Substitutions in a minibinder against a bacterial carboxypeptidase-like regulatory domain

The target, a bacterial carboxypeptidase-like regulatory domain-containing protein, had the sequence: MLCITALSMTLVQAQERTYSGVVKGSDGQPIIGASVEVVGTTVGTSTGLDGDYTIKANQGSKIKFSFLGTKSVTVTAGGSTTINVTLEDDAMGLDEVVVVAFGSTKKKDLTG

The starting design, a 68-residue minibinder, had the sequence: SEIMALMYALEALLYAPGDKEKETIAVVQALFRQKPHATKEQIREIRRLIREVRRALKERRAARAANQ

The two are predicted to dock like this:
Amino acid sequence: MLCITALSMTLVQAQERTYSGVVKGSDGQPIIGASVEVVGTTVGTSTGLDGDYTIKANQGSKIKFSFLGTKSVTVTAGGSTTINVTLEDDAMGLDEVVVVAFGSTKKKDLTG
Amino acid sequence: SEIMALMYALEALLYAPGDKEKETIAVVQALFRQKPHATKEQIREIRRLIREVRRALKERRAARAANQ
Repeated sequence: MLCITALSMTLVQAQERTYSGVVKGSDGQPIIGASVEVVGTTVGTSTGLDGDYTIKANQGSKIKFSFLGTKSVTVTAGGSTTINVTLEDDAMGLDEVVVVAFGSTKKKDLTG
Repeated sequence: SEIMALMYALEALLYAPGDKEKETIAVVQALFRQKPHATKEQIREIRRLIREVRRALKERRAARAANQ
């Protein structure tokens, strides 16, 4: 019986794609200087003035988004090339300060 | 300190002449990449500065486009 060398080699073909989008903070504000990195590689970029970024990654790769004072978010690069991310504050928020100062009172009046 | 340098760079971007905007943005990005340590107050101030910078640059770019 011959060993079939036609086993093969279906190498998983990496489908490199250009992913883009906007990174925002929890207040909806675009974030300049957020880090966008492909996990396990040295590929990375920074967001621009409007929170915008462009990065090349193979489909199926993990892309990590991080910014000063926020929790990092990791997203799998999928078929859609637009990835928009909102980063949540990491233990450093205006909400934390306000809650401590008031205890229980919340808000708001509401005529509406 | 690193966080003060970042805040100075954001202030510089706020008032940057048009021919210095790209360079100053790159400096801001590089300083953020260093992941400087910041207090809650400093992070809040940085978020405020980012908002002001975006507003100011959009206004200047709009004015420049209108004059062409």

The site combined a largely nonpolar surface, formed by target P30, I32, G33, L49, F67 and L68, with the acidic target residues D27, D50 and D89. The binder presented its second and third helices and the loop between them. All structures and binding outcomes described here were computed, and none was measured. Each candidate was compared with the parent sequence, meaning the best design up to that point.

1. As long as F32L was included, the binder was predicted to underperform the parent sequence. In helix 2, the phenylalanine had rested against target I32, G33 and F67. Leucine kept G33 and F67 but no longer reached I32, and binder R47 and R51 lost their salt bridges to target D27, with R51 also leaving target Q29. The shorter, branched side chain may have seated the helices less well.

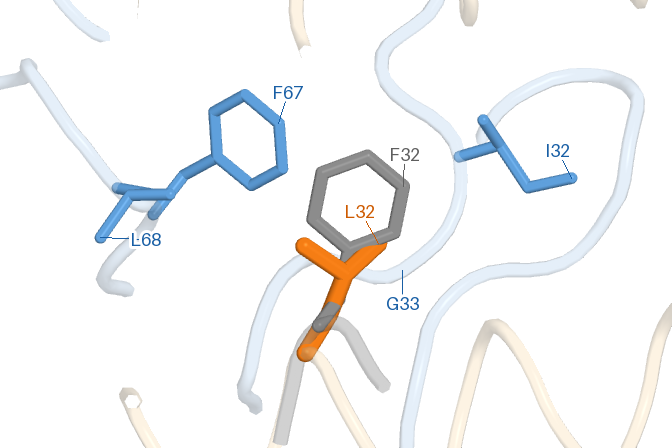
F32L beside target I32, G33, F67 and L68, with the old side chain in gray, the new one in orange and target residues in blue. In every panel, a dashed line is a polar contact in that particular model; the text counts only contacts that most of the models share.

2. The binder bearing P36M and K58H fell far below the parent sequence in predicted binding. P36, in helix 2, had only grazed target L68, and K58, in helix 3, had only grazed target D50. The candidate could not be placed reliably on the target, and such light contacts did not explain so large a loss.

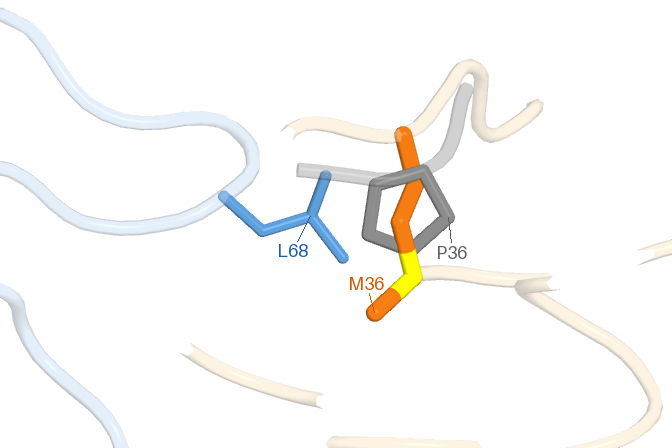
P36M near target L68, with the variant laid onto the parent's pose.

3. The K58Y variant was predicted to leave the binder much less able to bind, and it yielded no dependable complex. A flexible, positive side chain near target D50 had become a bulky, neutral ring. Given the previous candidate, rings may have fitted this edge of the interface poorly.

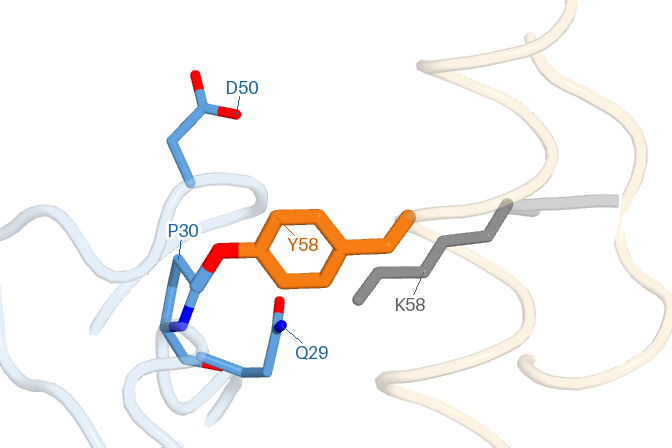
K58Y with target Q29, P30 and D50.

4. With P36A, the predicted affinity fell sharply, and the binder's placement became uncertain. The proline's marginal contact with target L68 seemed too small to account for this. Proline restricts the backbone, so it may have shaped the end of helix 2 in a way that neither alanine nor methionine could.

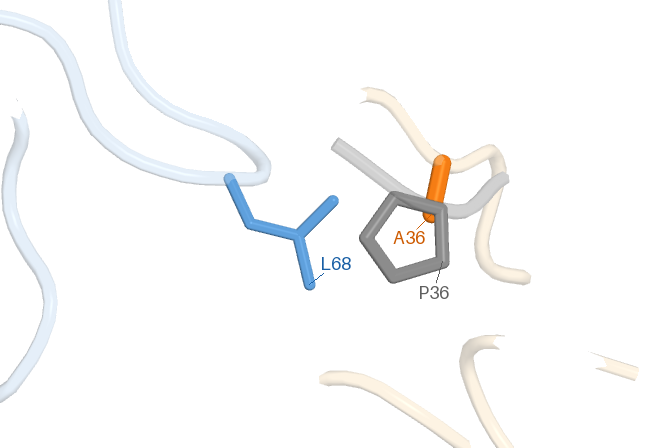
P36A near target L68, superimposed on the parent's pose.

5. As long as I46V and R54D were included, the binder was expected to trail the parent sequence by a wide margin. Both lay in helix 3. I46 had merely brushed target L68, whereas R54 had lain against target P30 and L49, hydrogen-bonded to the L49 backbone and formed a salt bridge with D50. No credible pose emerged. A short acid facing D50 was the likelier cause, although it was not tested alone.

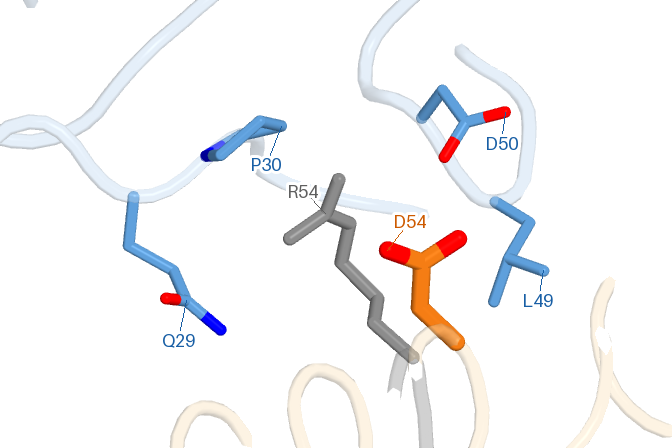
R54D among target Q29, P30, L49 and D50, with the variant overlaid on the parent's pose.

6. The binder bearing R51V greatly underperformed the parent sequence in the predictions. From helix 3, the arginine had paired with target D27 and leaned on target Q29, while the valine variant had no well-defined binding mode. Valine lacks both reach and charge and is a poor helix former, any of which could have mattered.

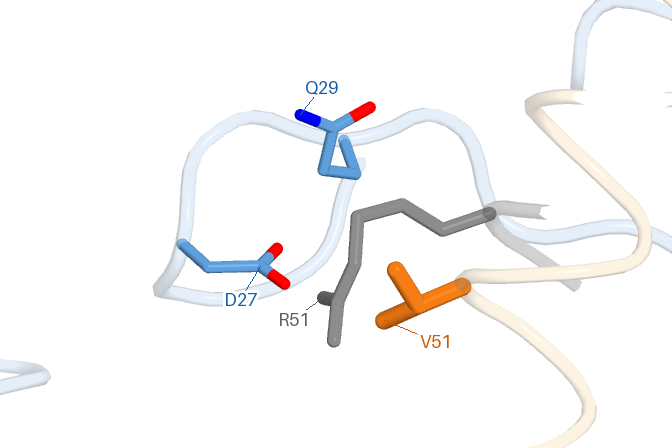
R51V with target D27 and Q29.

7. The variant combining I25E, A38L and L57K was predicted to be far less able to bind. I25, in helix 2, had lightly touched target I32 and L49, the loop residue A38 had sat against target L68, and L57, in helix 3, had packed against target L49. The complex could not be modelled with confidence. Introducing charges beside nonpolar target residues was plausibly costly, but the three effects could not be separated.

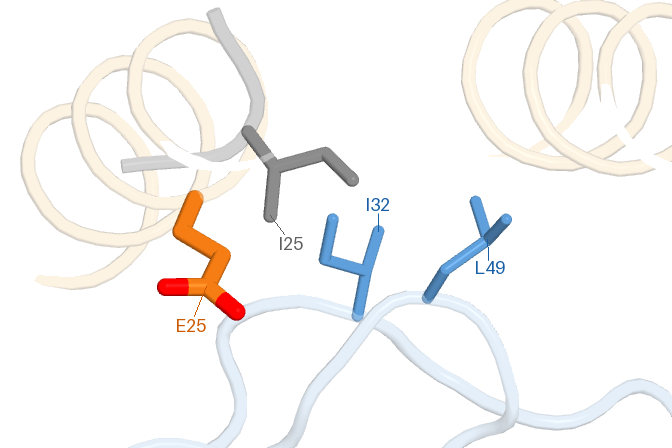
I25E near target I32 and L49, laid onto the parent's pose.

8. With L6F and K58E, the computed affinity dropped steeply, and no trustworthy pose was found. L6, in helix 1, had been at the fringe of target L68, as K58 had been at target D50. Glutamate might have repelled that aspartate, or the larger ring might have disturbed the binder's own packing.

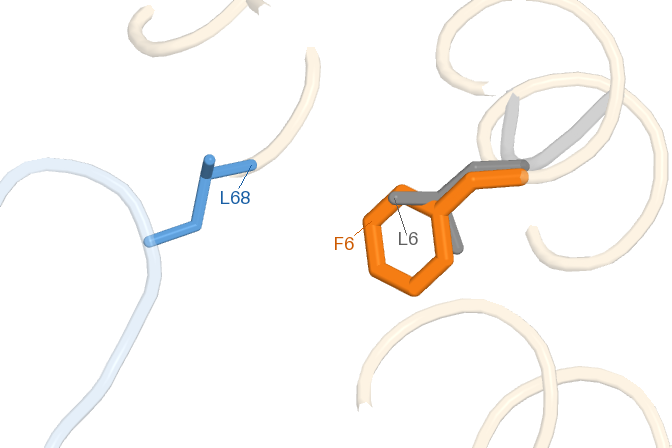
L6F near target L68, superimposed on the parent's pose.

9. As long as F32Y and T39I were included, the binder was predicted to do much worse than the parent sequence. The loop residue T39 had made no persistent contact with the target. Tyrosine added a hydroxyl to the ring that had covered target I32, G33 and F67, where a polar group may have been hard to bury. Without a reliable pose, this remained conjecture.

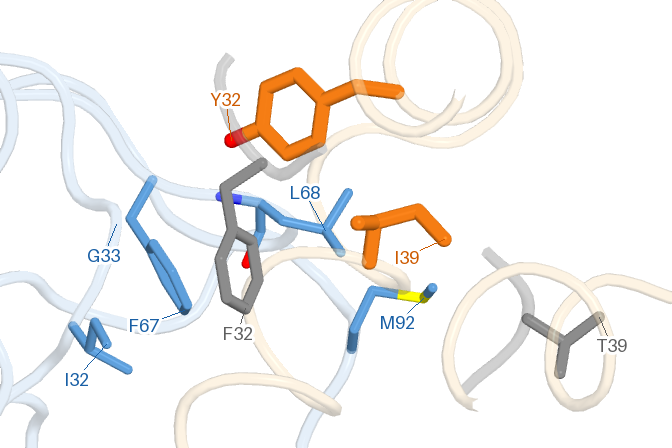
F32Y and T39I with target I32, G33, F67, L68 and M92, overlaid on the parent's pose.

10. The binder bearing A38I and I50T fell well short of the parent sequence in modelled binding, and its position on the target was unresolved. A branched side chain replaced the alanine against target L68, and a smaller, polar one replaced the helix 3 isoleucine against target I32. Both altered nonpolar contacts, and neither could be blamed individually.

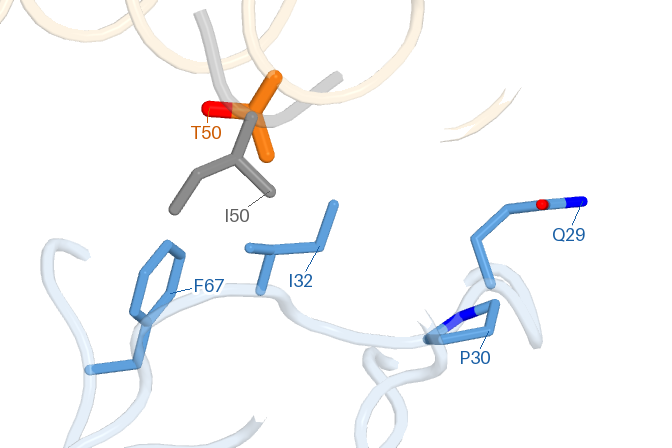
I50T with target Q29, P30, I32 and F67.

11. The variant carrying F32T and T39M was expected to leave the binder far less able to bind, and it gave no convincing complex. Threonine was probably too short and polar to cover target I32, G33 and F67 as phenylalanine had. However, the change at position 39, though apparently outside the interface, could also have affected the loop.

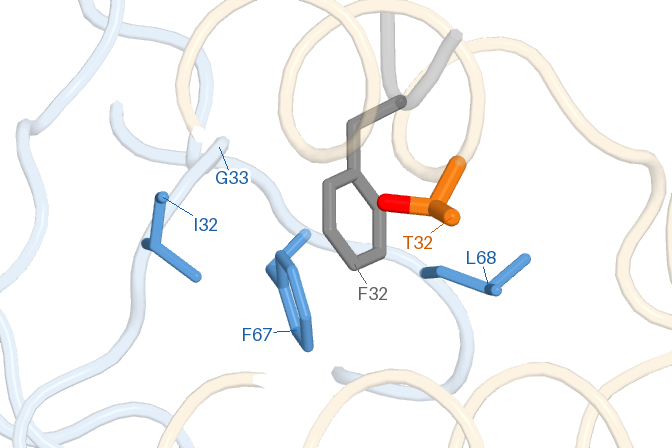
F32T beside target I32, G33, F67 and L68, laid onto the parent's pose.

12. With R51K and R54N, the predicted affinity fell markedly, and the pose was again uncertain. Lysine preserved the charge that had engaged target D27. Asparagine offered neither the charge that had engaged target D50 nor the long stem that had lain over P30 and L49. Together with candidate 5, this suggested a need for arginine at position 54, without isolating it.

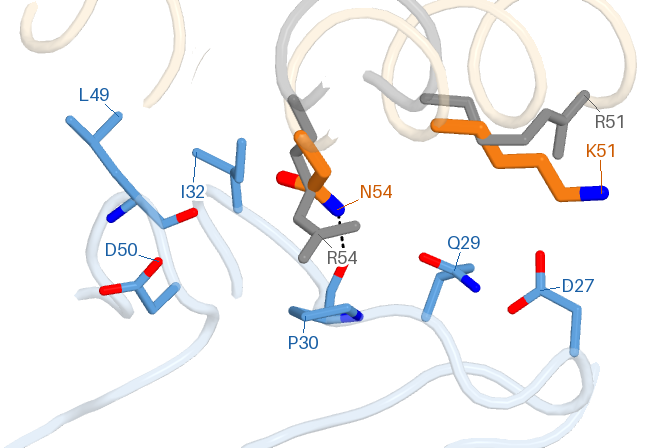
R51K and R54N among target D27, Q29, P30, I32, L49 and D50.

13. As long as V53F and R61M were included, the binder was predicted to underperform the parent sequence. In helix 3, position 53 traded a faint contact with target L49 for one with I32, while position 61 still only skimmed L49. The binder shifted, and its E21 gained contact with target G48 and L49, including a hydrogen bond to the L49 backbone. Meanwhile binder Q29 lost its bond to the target T47 backbone, and binder F32 left target I32 and G33. These losses apparently outweighed the gains.

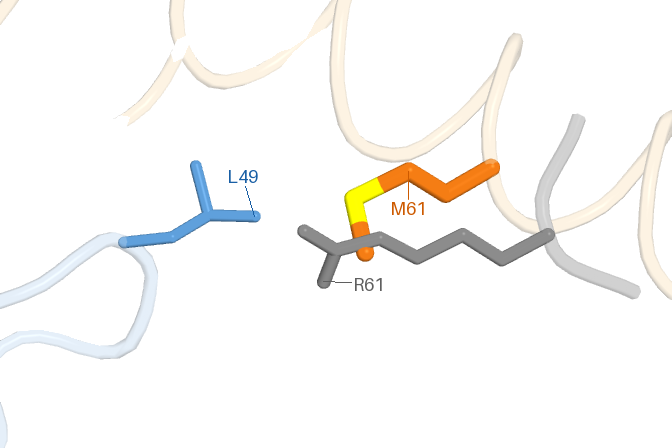
R61M beside target L49.

14. The binder bearing L57V far outperformed the parent sequence in the predictions. Leucine and valine both packed against target L49, so the contacts did not explain the gain. The shorter nonpolar side chain may have let helix 3 settle differently against that leucine. This candidate became the parent sequence.

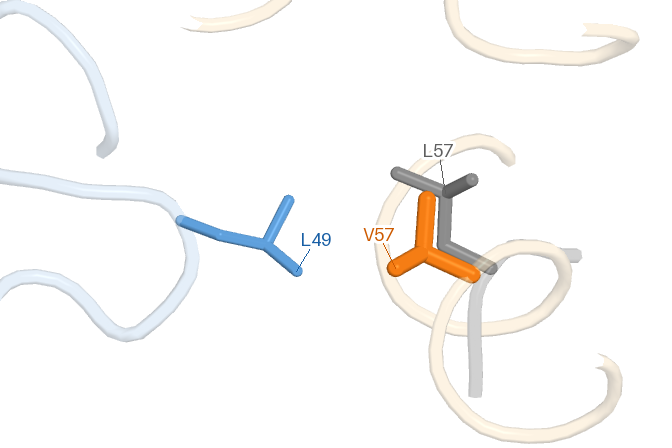
L57V beside target L49.

15. The variant combining F32M and A38L was predicted to be better able to bind. In the new parent, F32 had touched target I32, G33, F67 and L68, and A38 had had no lasting contact. Methionine kept to F67 and L68, while leucine reached from the loop to L68. Flexible, nonpolar packing around that target leucine may have been favorable, though the credit could not be divided. Both substitutions were carried forward, even though A38L had been part of the much weaker candidate 7.

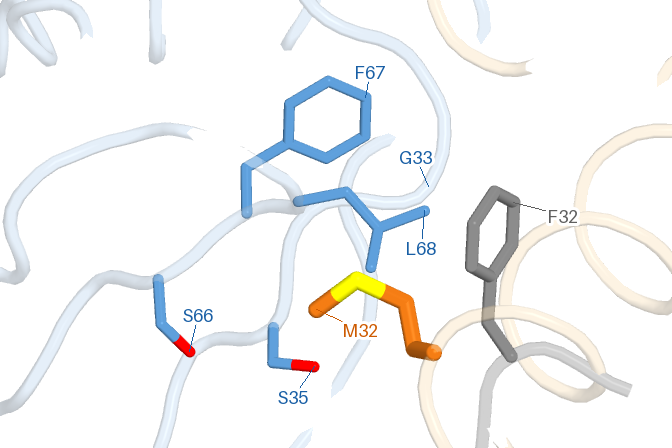
F32M with target G33, S35, S66, F67 and L68, with the old binder laid onto the new pose.

16. With V28I, I50T and V57L, the computed affinity fell substantially, and no pose could be assigned with confidence. In the parent, V28 of helix 2 had packed against target G33, I50 against target F67, and V57 against target L49. Glycine allows a neighbor to approach the backbone closely, so the larger isoleucine may have caused crowding, but it was only one of three changes.

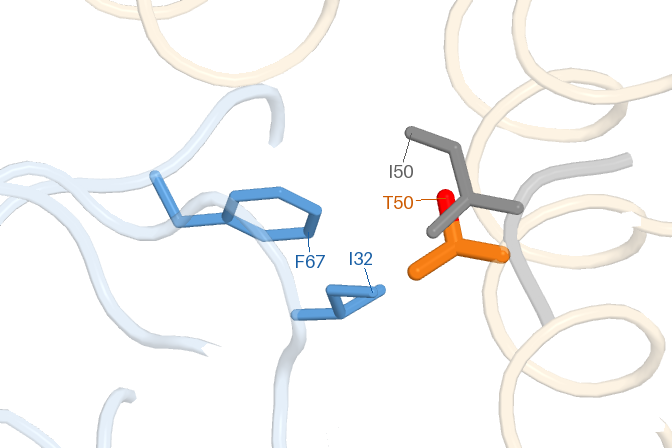
I50T near target I32 and F67.

17. As long as Q34L, I50T and V57L were included, the binder was expected to outbind the parent sequence, and all three were retained. Position 34, in helix 2, made no steady target contact before or after. T50 only brushed target I32 and F67, the restored L57 still lay on target L49, and binder I46 gained packing against target L68. This candidate differed from the previous one only in having V28 and L34, so keeping the valine, adding the leucine, or both made the difference. It also showed that valine at position 57 was not required in this background.

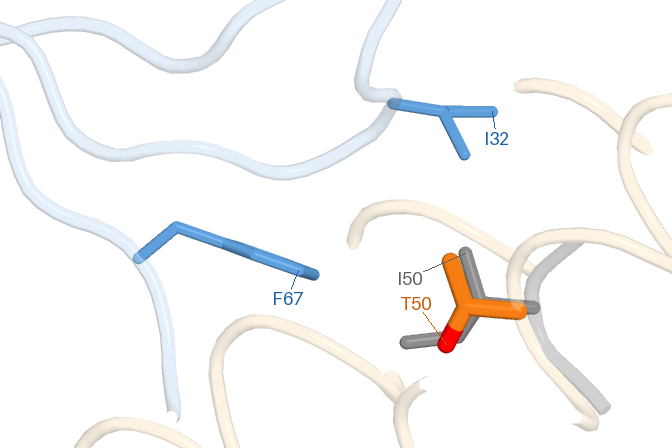
I50T alongside target I32 and F67.

18. The binder bearing V28A, I43N and R61Q greatly underperformed the parent sequence in predicted binding. A28 barely reached target G33, and Q61 barely reached target L49, where the original residues had packed. In helix 3, N43 exchanged the isoleucine's packing on target L68 for a hydrogen bond to the G69 backbone, while binder R47 lost its own bond and packing there. New contacts from binder I25, M32 and R47 to target G33, S66 and I31, respectively, apparently did not compensate for the looser packing.

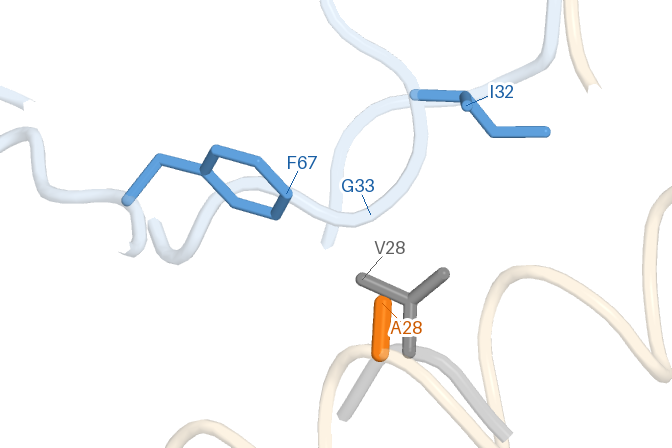
V28A with target I32, G33 and F67.

19. The variant carrying K58Q and R61K was predicted to leave the binder about as able to bind as before. Q58 stayed against target L49 and replaced the lysine's salt bridge to target D50 with a hydrogen bond. K61 gave up the arginine's packing on L49 but formed a salt bridge with D50, and binder R47 gained a hydrogen bond to the target L68 backbone. The charge pairing had in effect moved one helical turn, which may explain the even result. The parent sequence was kept.

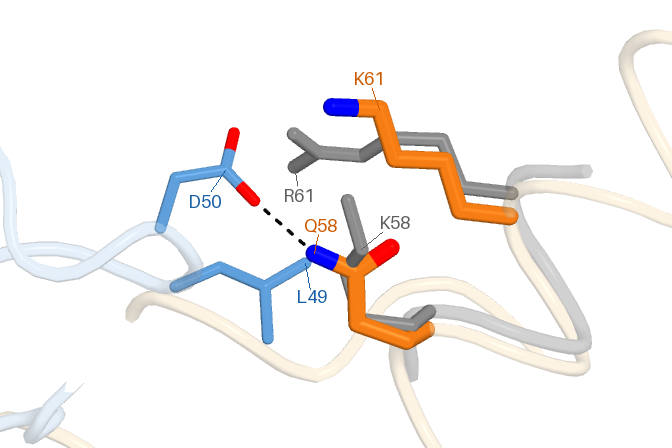
K58Q and R61K with target L49 and D50.

The best design overall was candidate 17, with the sequence: SEIMALMYALEALLYAPGDKEKETIAVVQALMRLKPHLTKEQIREIRRLTREVRRALKERRAARAANQ

It differed from the starting design by F32M, Q34L, A38L and I50T, position 57 having returned to leucine. It was predicted to bind far better than the start, and its interface was modelled with confidence.

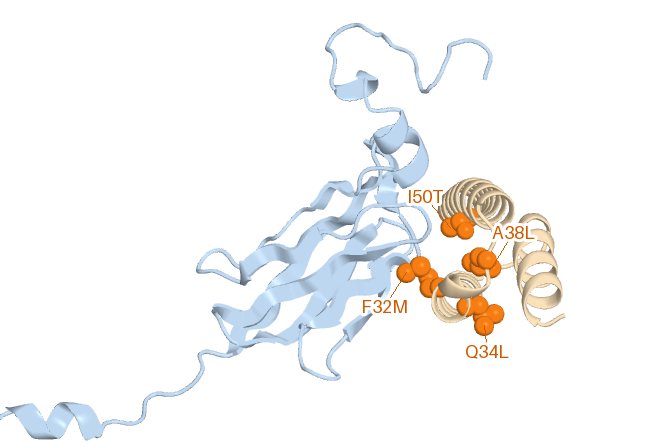
The final complex, with the target in pale blue, the binder in pale orange and the side chains that differ from the start as orange spheres.

The predictions favored nonpolar cover for target L68, supplied by binder M32, L38, I43 and I46 and the stem of K35, with M32 also meeting target F67. Binder T24 and I25 lay on target I32, and valine appeared to be a suitable size at position 28, against target G33. Target L49 was met by leucine or valine at binder position 57 and by the long side chains of E21, R54, K58 and R61.

Around this packing, the predictions favored long, hydrogen-bonding side chains. Binder R54 bonded to target Q29 and the L49 backbone while lying over P30 and I32, and binder R47 bonded to the target G69 backbone and paired with D89. Binder Q29 engaged target S35 and the G33 backbone. Binder E21 also bonded to the target L49 backbone, although it sat close to the like charge of D52. Target D50 could be paired with a lysine at binder position 58 or 61.

The clearest changes to avoid, each predicted to weaken the starting design on its own, were F32L, P36A, R51V and K58Y. On the weaker evidence of combined substitutions, the predictions also disfavored hydroxyl-bearing residues at position 32, short polar or acidic residues at 54, acids near target D50, and smaller or more polar residues at 28 and 43. Since A38L and I50T each appeared in both weaker and stronger candidates, these preferences are best judged in the context of the surrounding sequence.